Refining a minibinder against a Fusarium oxysporum hemerythrin-like protein

The target was a hemerythrin-like domain-containing protein from Fusarium oxysporum, or possibly one domain of it, and the binder was a 65-residue miniprotein. All structures were computed and all binding outcomes inferred from them; nothing was measured.

Target sequence: MGVDLTKPLHVADTPGLETVELTPAMFEVFNRYAVRMDRYHQGFRRTWTMMVNACSSGMLPPRMSQSHFIDAGIRFTQEVTMHHDYEEAYLFPFLARRMPEFRKADKHNPATAELLRQHEVIHHGLGIVAEYLQACRRGTIDFQFSMLREKLDSFGTVLWTHLDQEVKTLGAENMKRYWKLEELDSFPM

Starting design: MKLTFKLRPNLDDEEFDEMMSEIFDSAYRQGEANGLDPAFVYGKFSKALFDLEGEDHTFEIDFDQ

The starting design lay against a helical face of the target, mainly through its own second helix. From that helix, Ala39 touched target Asp85 and Tyr86, Phe40 touched Tyr90, and Tyr42 rested on Met82 and His83. Further along, Ser46 met target Tyr40, Lys47 sat near the similarly charged Arg36, and Phe50 lay against Arg36 and Arg39. Phe24, in the binder's first helix, reached target Met82, while Asp37, in a loop, hydrogen-bonded to target Tyr90.

Each round made one replacement in the template, meaning the best design so far, and compared the variant with it.

Round 1. F63V replaced a phenylalanine in the binder's second strand that had no lasting contact with the target. The predicted verdict was greatly improved binding, and the variant became the template. Val63 made no lasting contact either, but the backbone of binder Leu11 now hydrogen-bonded to target Arg39, and binder Asp13 formed a salt bridge with target Arg46. The smaller, strand-favoring valine may have let the fold settle differently, presenting these residues better.

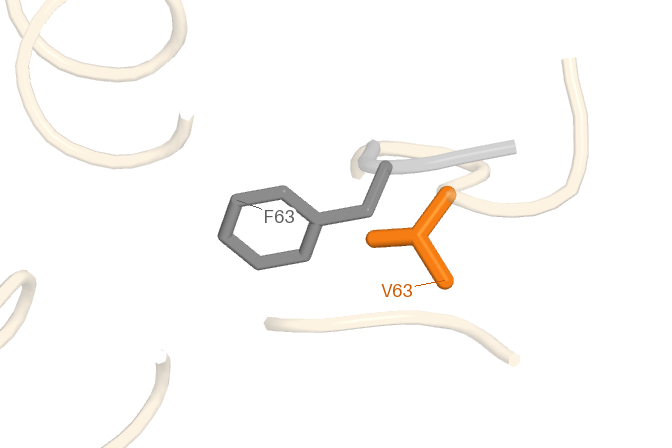
F63V, with the old binder laid onto the new pose, the old side chain gray and the new one orange; target residues, blue in close-ups, are too distant to appear. In every panel, a dashed line is a polar contact in that particular model; the text counts only contacts that most of the models share.

Round 2. M1V changed the start of the first strand, where methionine had no steady hold on the target. When it was introduced, the modelled complex was about as tight as before, and the template stayed. Valine also remained uninvolved, suggesting that this terminal side chain mattered little.

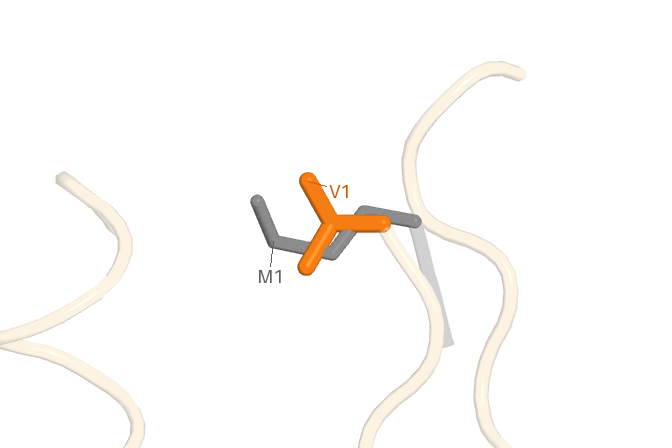
M1V, with no target residue near enough to draw.

Round 3. F40Y added a hydroxyl to the second-helix ring that rested on target Tyr90. Predicted binding was on a par with the template, which was retained. Binder Tyr40 kept the same partner and gained no hydrogen bond, so the ring probably did the work in both versions.

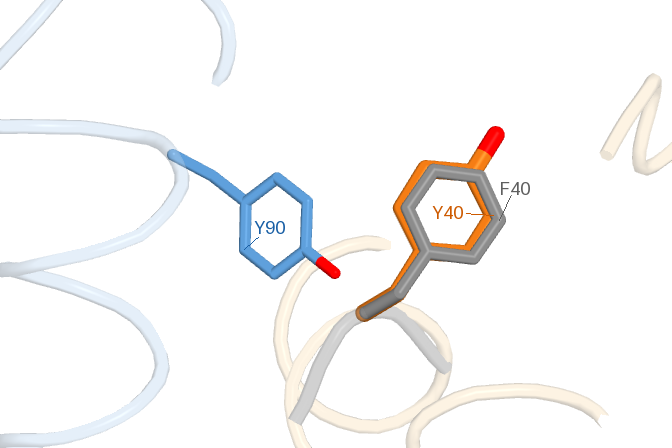
F40Y beside target Tyr90.

Round 4. K47W replaced a second-helix lysine that, in the template, touched target loop residues Pro188 and Met189. The computed call was essentially unchanged binding, so lysine stayed. Tryptophan lay against target Tyr33, Arg36 and Met189 but left Pro188. The large ring seemingly traded one patch of surface for another without net benefit.

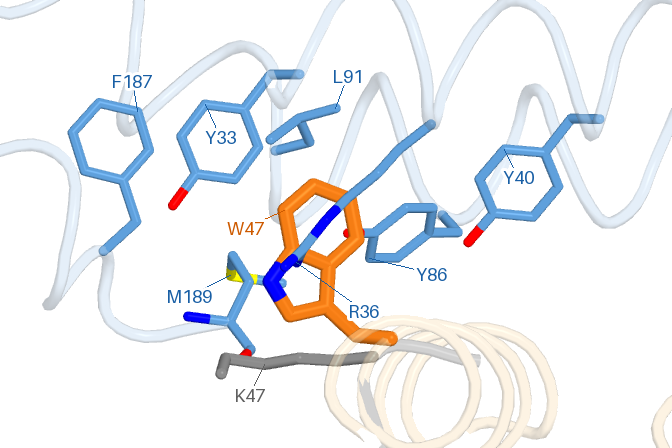
K47W among target Tyr33, Arg36, Tyr40, Tyr86, Leu91, Phe187 and Met189.

Round 5. L11R altered the loop residue whose backbone hydrogen-bonded to target Arg39. The binder's predicted grip remained much as it was, and the edit was dropped. Arg11 had no persistent contact, but the backbone of neighboring Asn10 took over the bond. Because any residue offers a backbone carbonyl, a small shift of the loop could plausibly preserve the interaction.

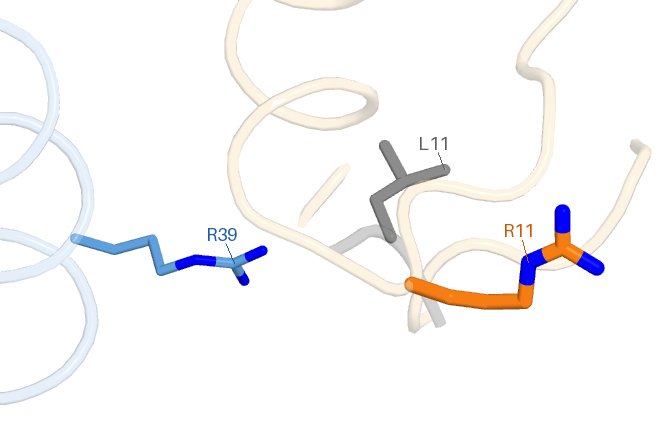
L11R near target Arg39.

Round 6. A39L enlarged a second-helix residue that sat against target Asp85 and Tyr86. All told, the variant was predicted to bind about equally well, and alanine was kept. Leucine touched target Met82 and Asp85, while binder Lys47 gained a hydrogen bond to the backbone of target Phe187 but approached the positive Arg36. Binder Asp37, Pro38 and Tyr42 lost their packing against target Tyr90, Met82 and Tyr40, respectively. The extra bulk apparently rearranged the fit without improving it.

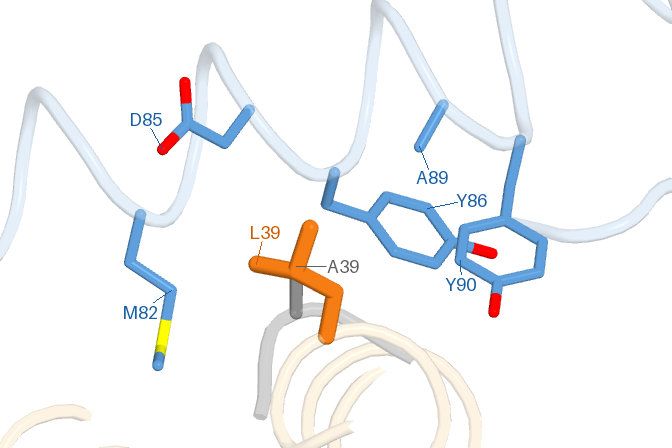
A39L with target Met82, Asp85, Tyr86, Ala89 and Tyr90.

Round 7. F24L removed a first-helix ring that lay across target Arg75, Gln78, Glu79 and Met82. The computed verdict was similar binding, leaving the template in place. Leucine reached the same residues, although binder Pro38 left target Met82 and binder Tyr42 lost its hydrogen bond to target His83. An aliphatic side chain seemed adequate for covering the methionine and the carbon stems of its polar neighbors.

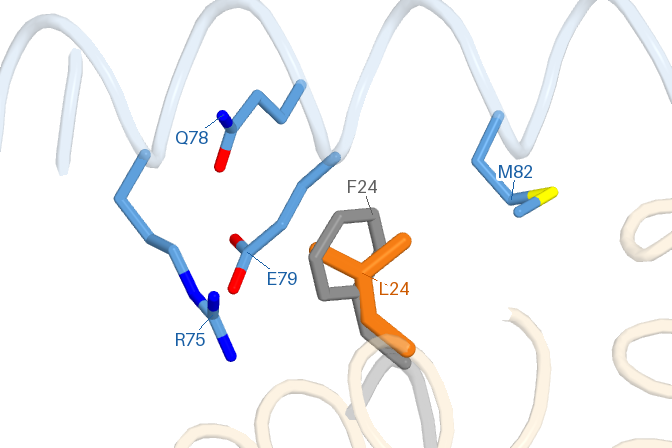
F24L facing target Arg75, Gln78, Glu79 and Met82.

Round 8. K47Q neutralized the lysine beside target Pro188 and Met189. With it, the predicted complex was no different to speak of, and the template was kept. Glutamine held both contacts and hydrogen-bonded to the backbone of target Phe187. An exposed hydrogen bond competes with water, which may explain why this one added so little.

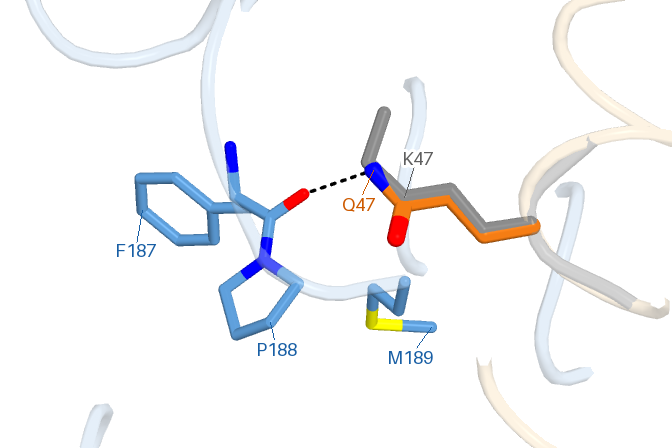
K47Q beside target Phe187, Pro188 and Met189.

Round 9. F24I put a beta-branched residue in place of the ring spanning target Arg75, Gln78, Glu79 and Met82. Modelled binding was level with the template, so phenylalanine remained. Isoleucine touched only Glu79 and Met82, and binder Tyr42 came away from target Tyr40. Together with leucine, this suggested that a hydrophobic group near Glu79 and Met82 sufficed.

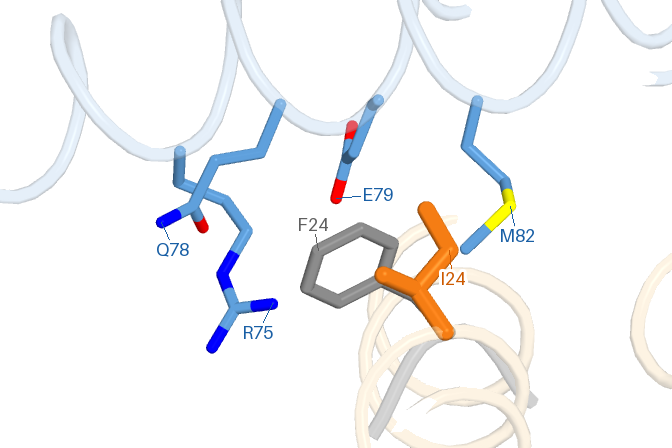
F24I facing target Arg75, Gln78, Glu79 and Met82.

Round 10. F5I replaced a first-strand phenylalanine that had no sustained contact with the target. The call was improved predicted binding, and this variant, carrying F63V+F5I, became the template. Ile5 did not engage the target either. The only new encounter brought binder Lys47 near target Arg36, a pairing of like charges that could not explain the gain. Isoleucine suits strands, so better support for the binder's fold was one possibility.

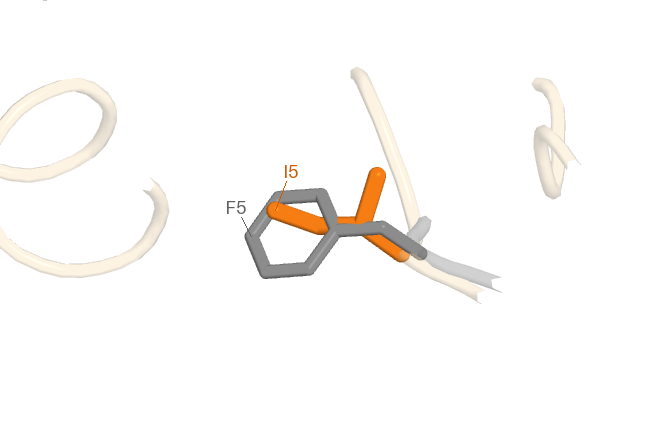
F5I, with no target residue within drawing range.

Round 11. A39K placed a long, positive side chain where alanine met target Asp85 and Tyr86. The modelled grip hardly changed, and the edit was not carried forward. Lysine kept both partners and reached target Ala89, but formed no salt bridge with Asp85. As with leucine, binder Asp37 and Pro38 lost their packing against target Tyr90 and Met82, perhaps offsetting the extra reach.

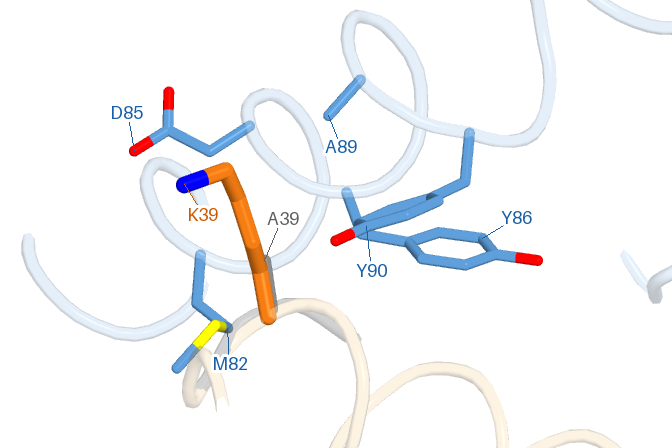
A39K with target Met82, Asp85, Tyr86, Ala89 and Tyr90.

Round 12. D13E lengthened a first-helix acid that lay against target Arg46 and formed a salt bridge with it. Overall, the variant was expected to bind much like the template, which stayed. Glutamate preserved both interactions, probably because the flexible arginine could accommodate either length.

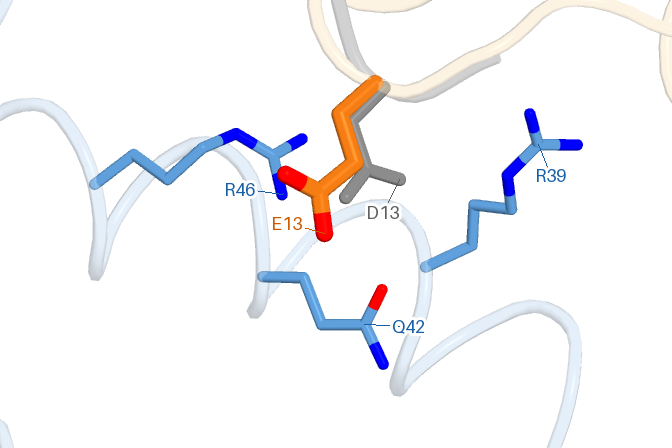
D13E near target Arg39, Gln42 and Arg46.

Round 13. F40Y was tried again, now in the F63V+F5I template, where the phenylalanine still rested on target Tyr90. The predicted verdict was little change in binding, and phenylalanine was retained. Tyrosine made the same contact, so the hydroxyl appeared dispensable in both backgrounds.

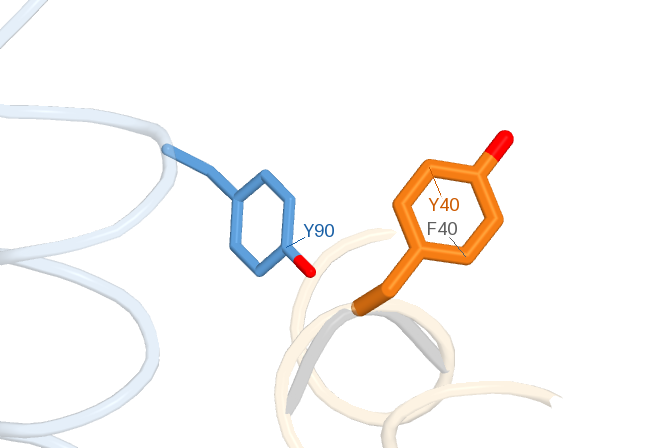
F40Y next to target Tyr90.

Round 14. F50L replaced the second-helix ring lying against target Arg36, Arg39 and Tyr40. Once it was introduced, the modelled complex was weaker, and the template stood. Leucine touched the same residues, so a loss of partners was not the explanation. A flat aromatic face can stack with tyrosine and attract arginine's positive charge, which leucine presumably could not match.

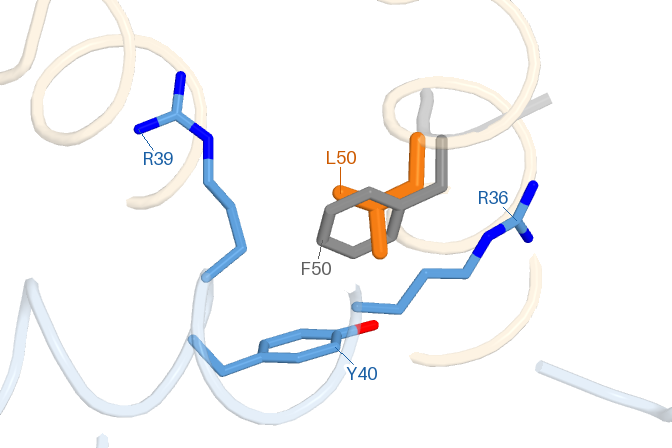
F50L against target Arg36, Arg39 and Tyr40.

Round 15. D17E extended the other first-helix acid salt-bridged to target Arg46. The result was predicted parity with the template, so aspartate stayed. Glu17 kept the bridge and lay against target Gly43 and Arg46, and the backbone of binder Asp12 bonded to target Arg39. However, binder Asp13 lost its hold on Arg46. The longer acid seemed to displace its neighbor, cancelling any benefit.

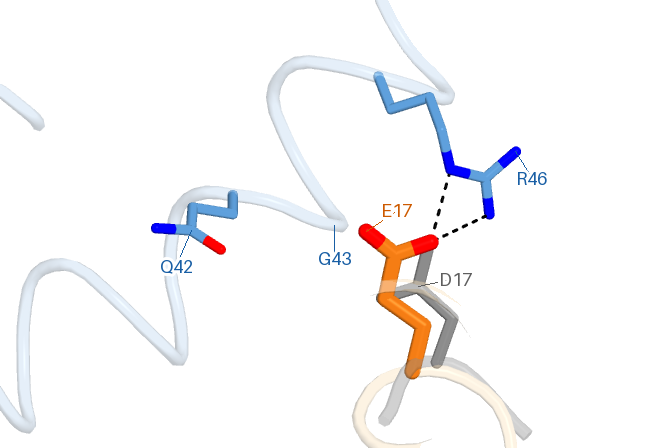
D17E near target Gln42, Gly43 and Arg46.

Round 16. M20V shortened a first-helix side chain that rested on target Tyr40. This loosened the predicted grip, and methionine was kept. Valine still touched Tyr40, now joined by binder Phe16. Binder Asp12 gained a backbone hydrogen bond to target Arg39, and binder Lys47 moved away from target Arg36. These seemingly helpful shifts did not account for the loss. Valine may have filled the space less well than flexible methionine, and it is also less suited to helices.

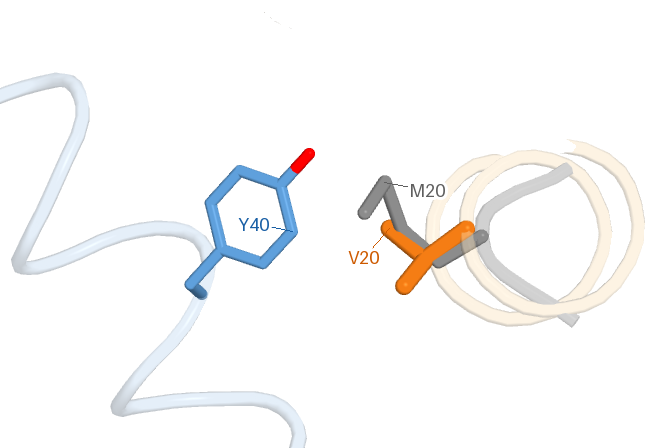
M20V beside target Tyr40.

Round 17. F16L exchanged the first-helix ring that lay against target Arg39. On balance, the variant was predicted to bind more weakly, and it was set aside. Leucine still reached Arg39, so the contact pattern did not reveal the cause. As at position 50, an aromatic face probably suited the arginine better than an aliphatic group did.

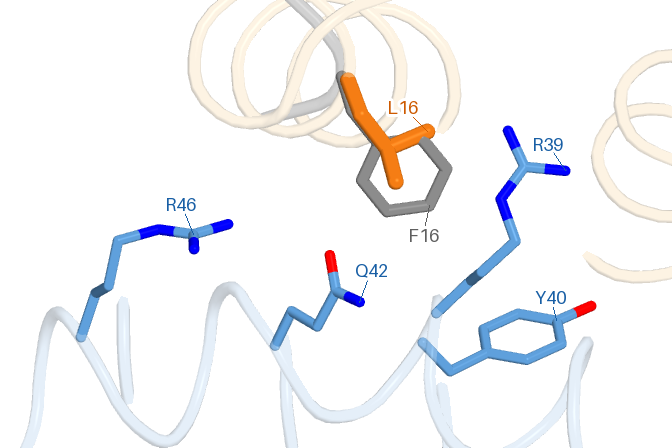
F16L among target Arg39, Tyr40, Gln42 and Arg46.

The best design overall was F63V+F5I. It was predicted to bind far better than the starting design, with a confidently modelled interface.

Final design: MKLTIKLRPNLDDEEFDEMMSEIFDSAYRQGEANGLDPAFVYGKFSKALFDLEGEDHTFEIDVDQ

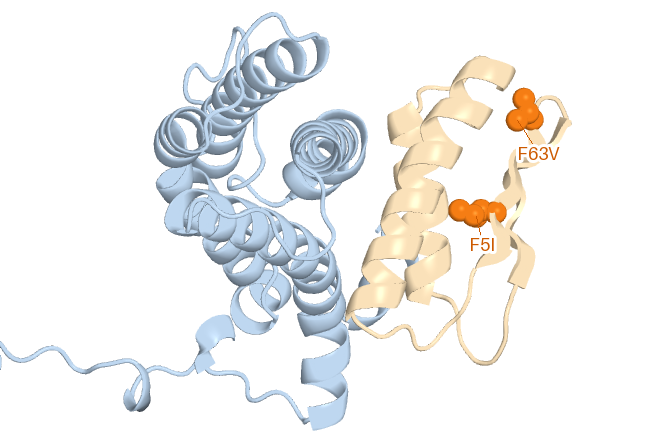
The final complex, with the target pale blue, the binder pale orange and the side chains that differ from the start as orange spheres.

For this target, the predictions favor aromatic rings at binder positions 16 and 50 and methionine at 20, covering target Arg36, Arg39 and Tyr40. Avoid leucine in place of either ring and valine at 20, all of which weakened predicted binding while keeping their contacts.

Around that patch, the models favor acids facing the target's arginines. Either aspartate or glutamate served at binder 13 or 17 near Arg46. Binder Asp25 and Asp51 paired with Arg75 and Arg36, respectively, and binder Tyr42 hydrogen-bonded to His83 amid Tyr40, Met82 and Tyr86, though these binder positions were never varied.

Elsewhere the predictions are permissive: phenylalanine, leucine or isoleucine at binder 24 over target Met82, and either phenylalanine or tyrosine at 40 against target Tyr90. Added bulk at 39 and new contacts from 47 brought no computed advantage. Both predicted gains came away from the interface, from valine at 63 and isoleucine at 5, so the strands supporting the binding helices deserve as much attention as the contact surface.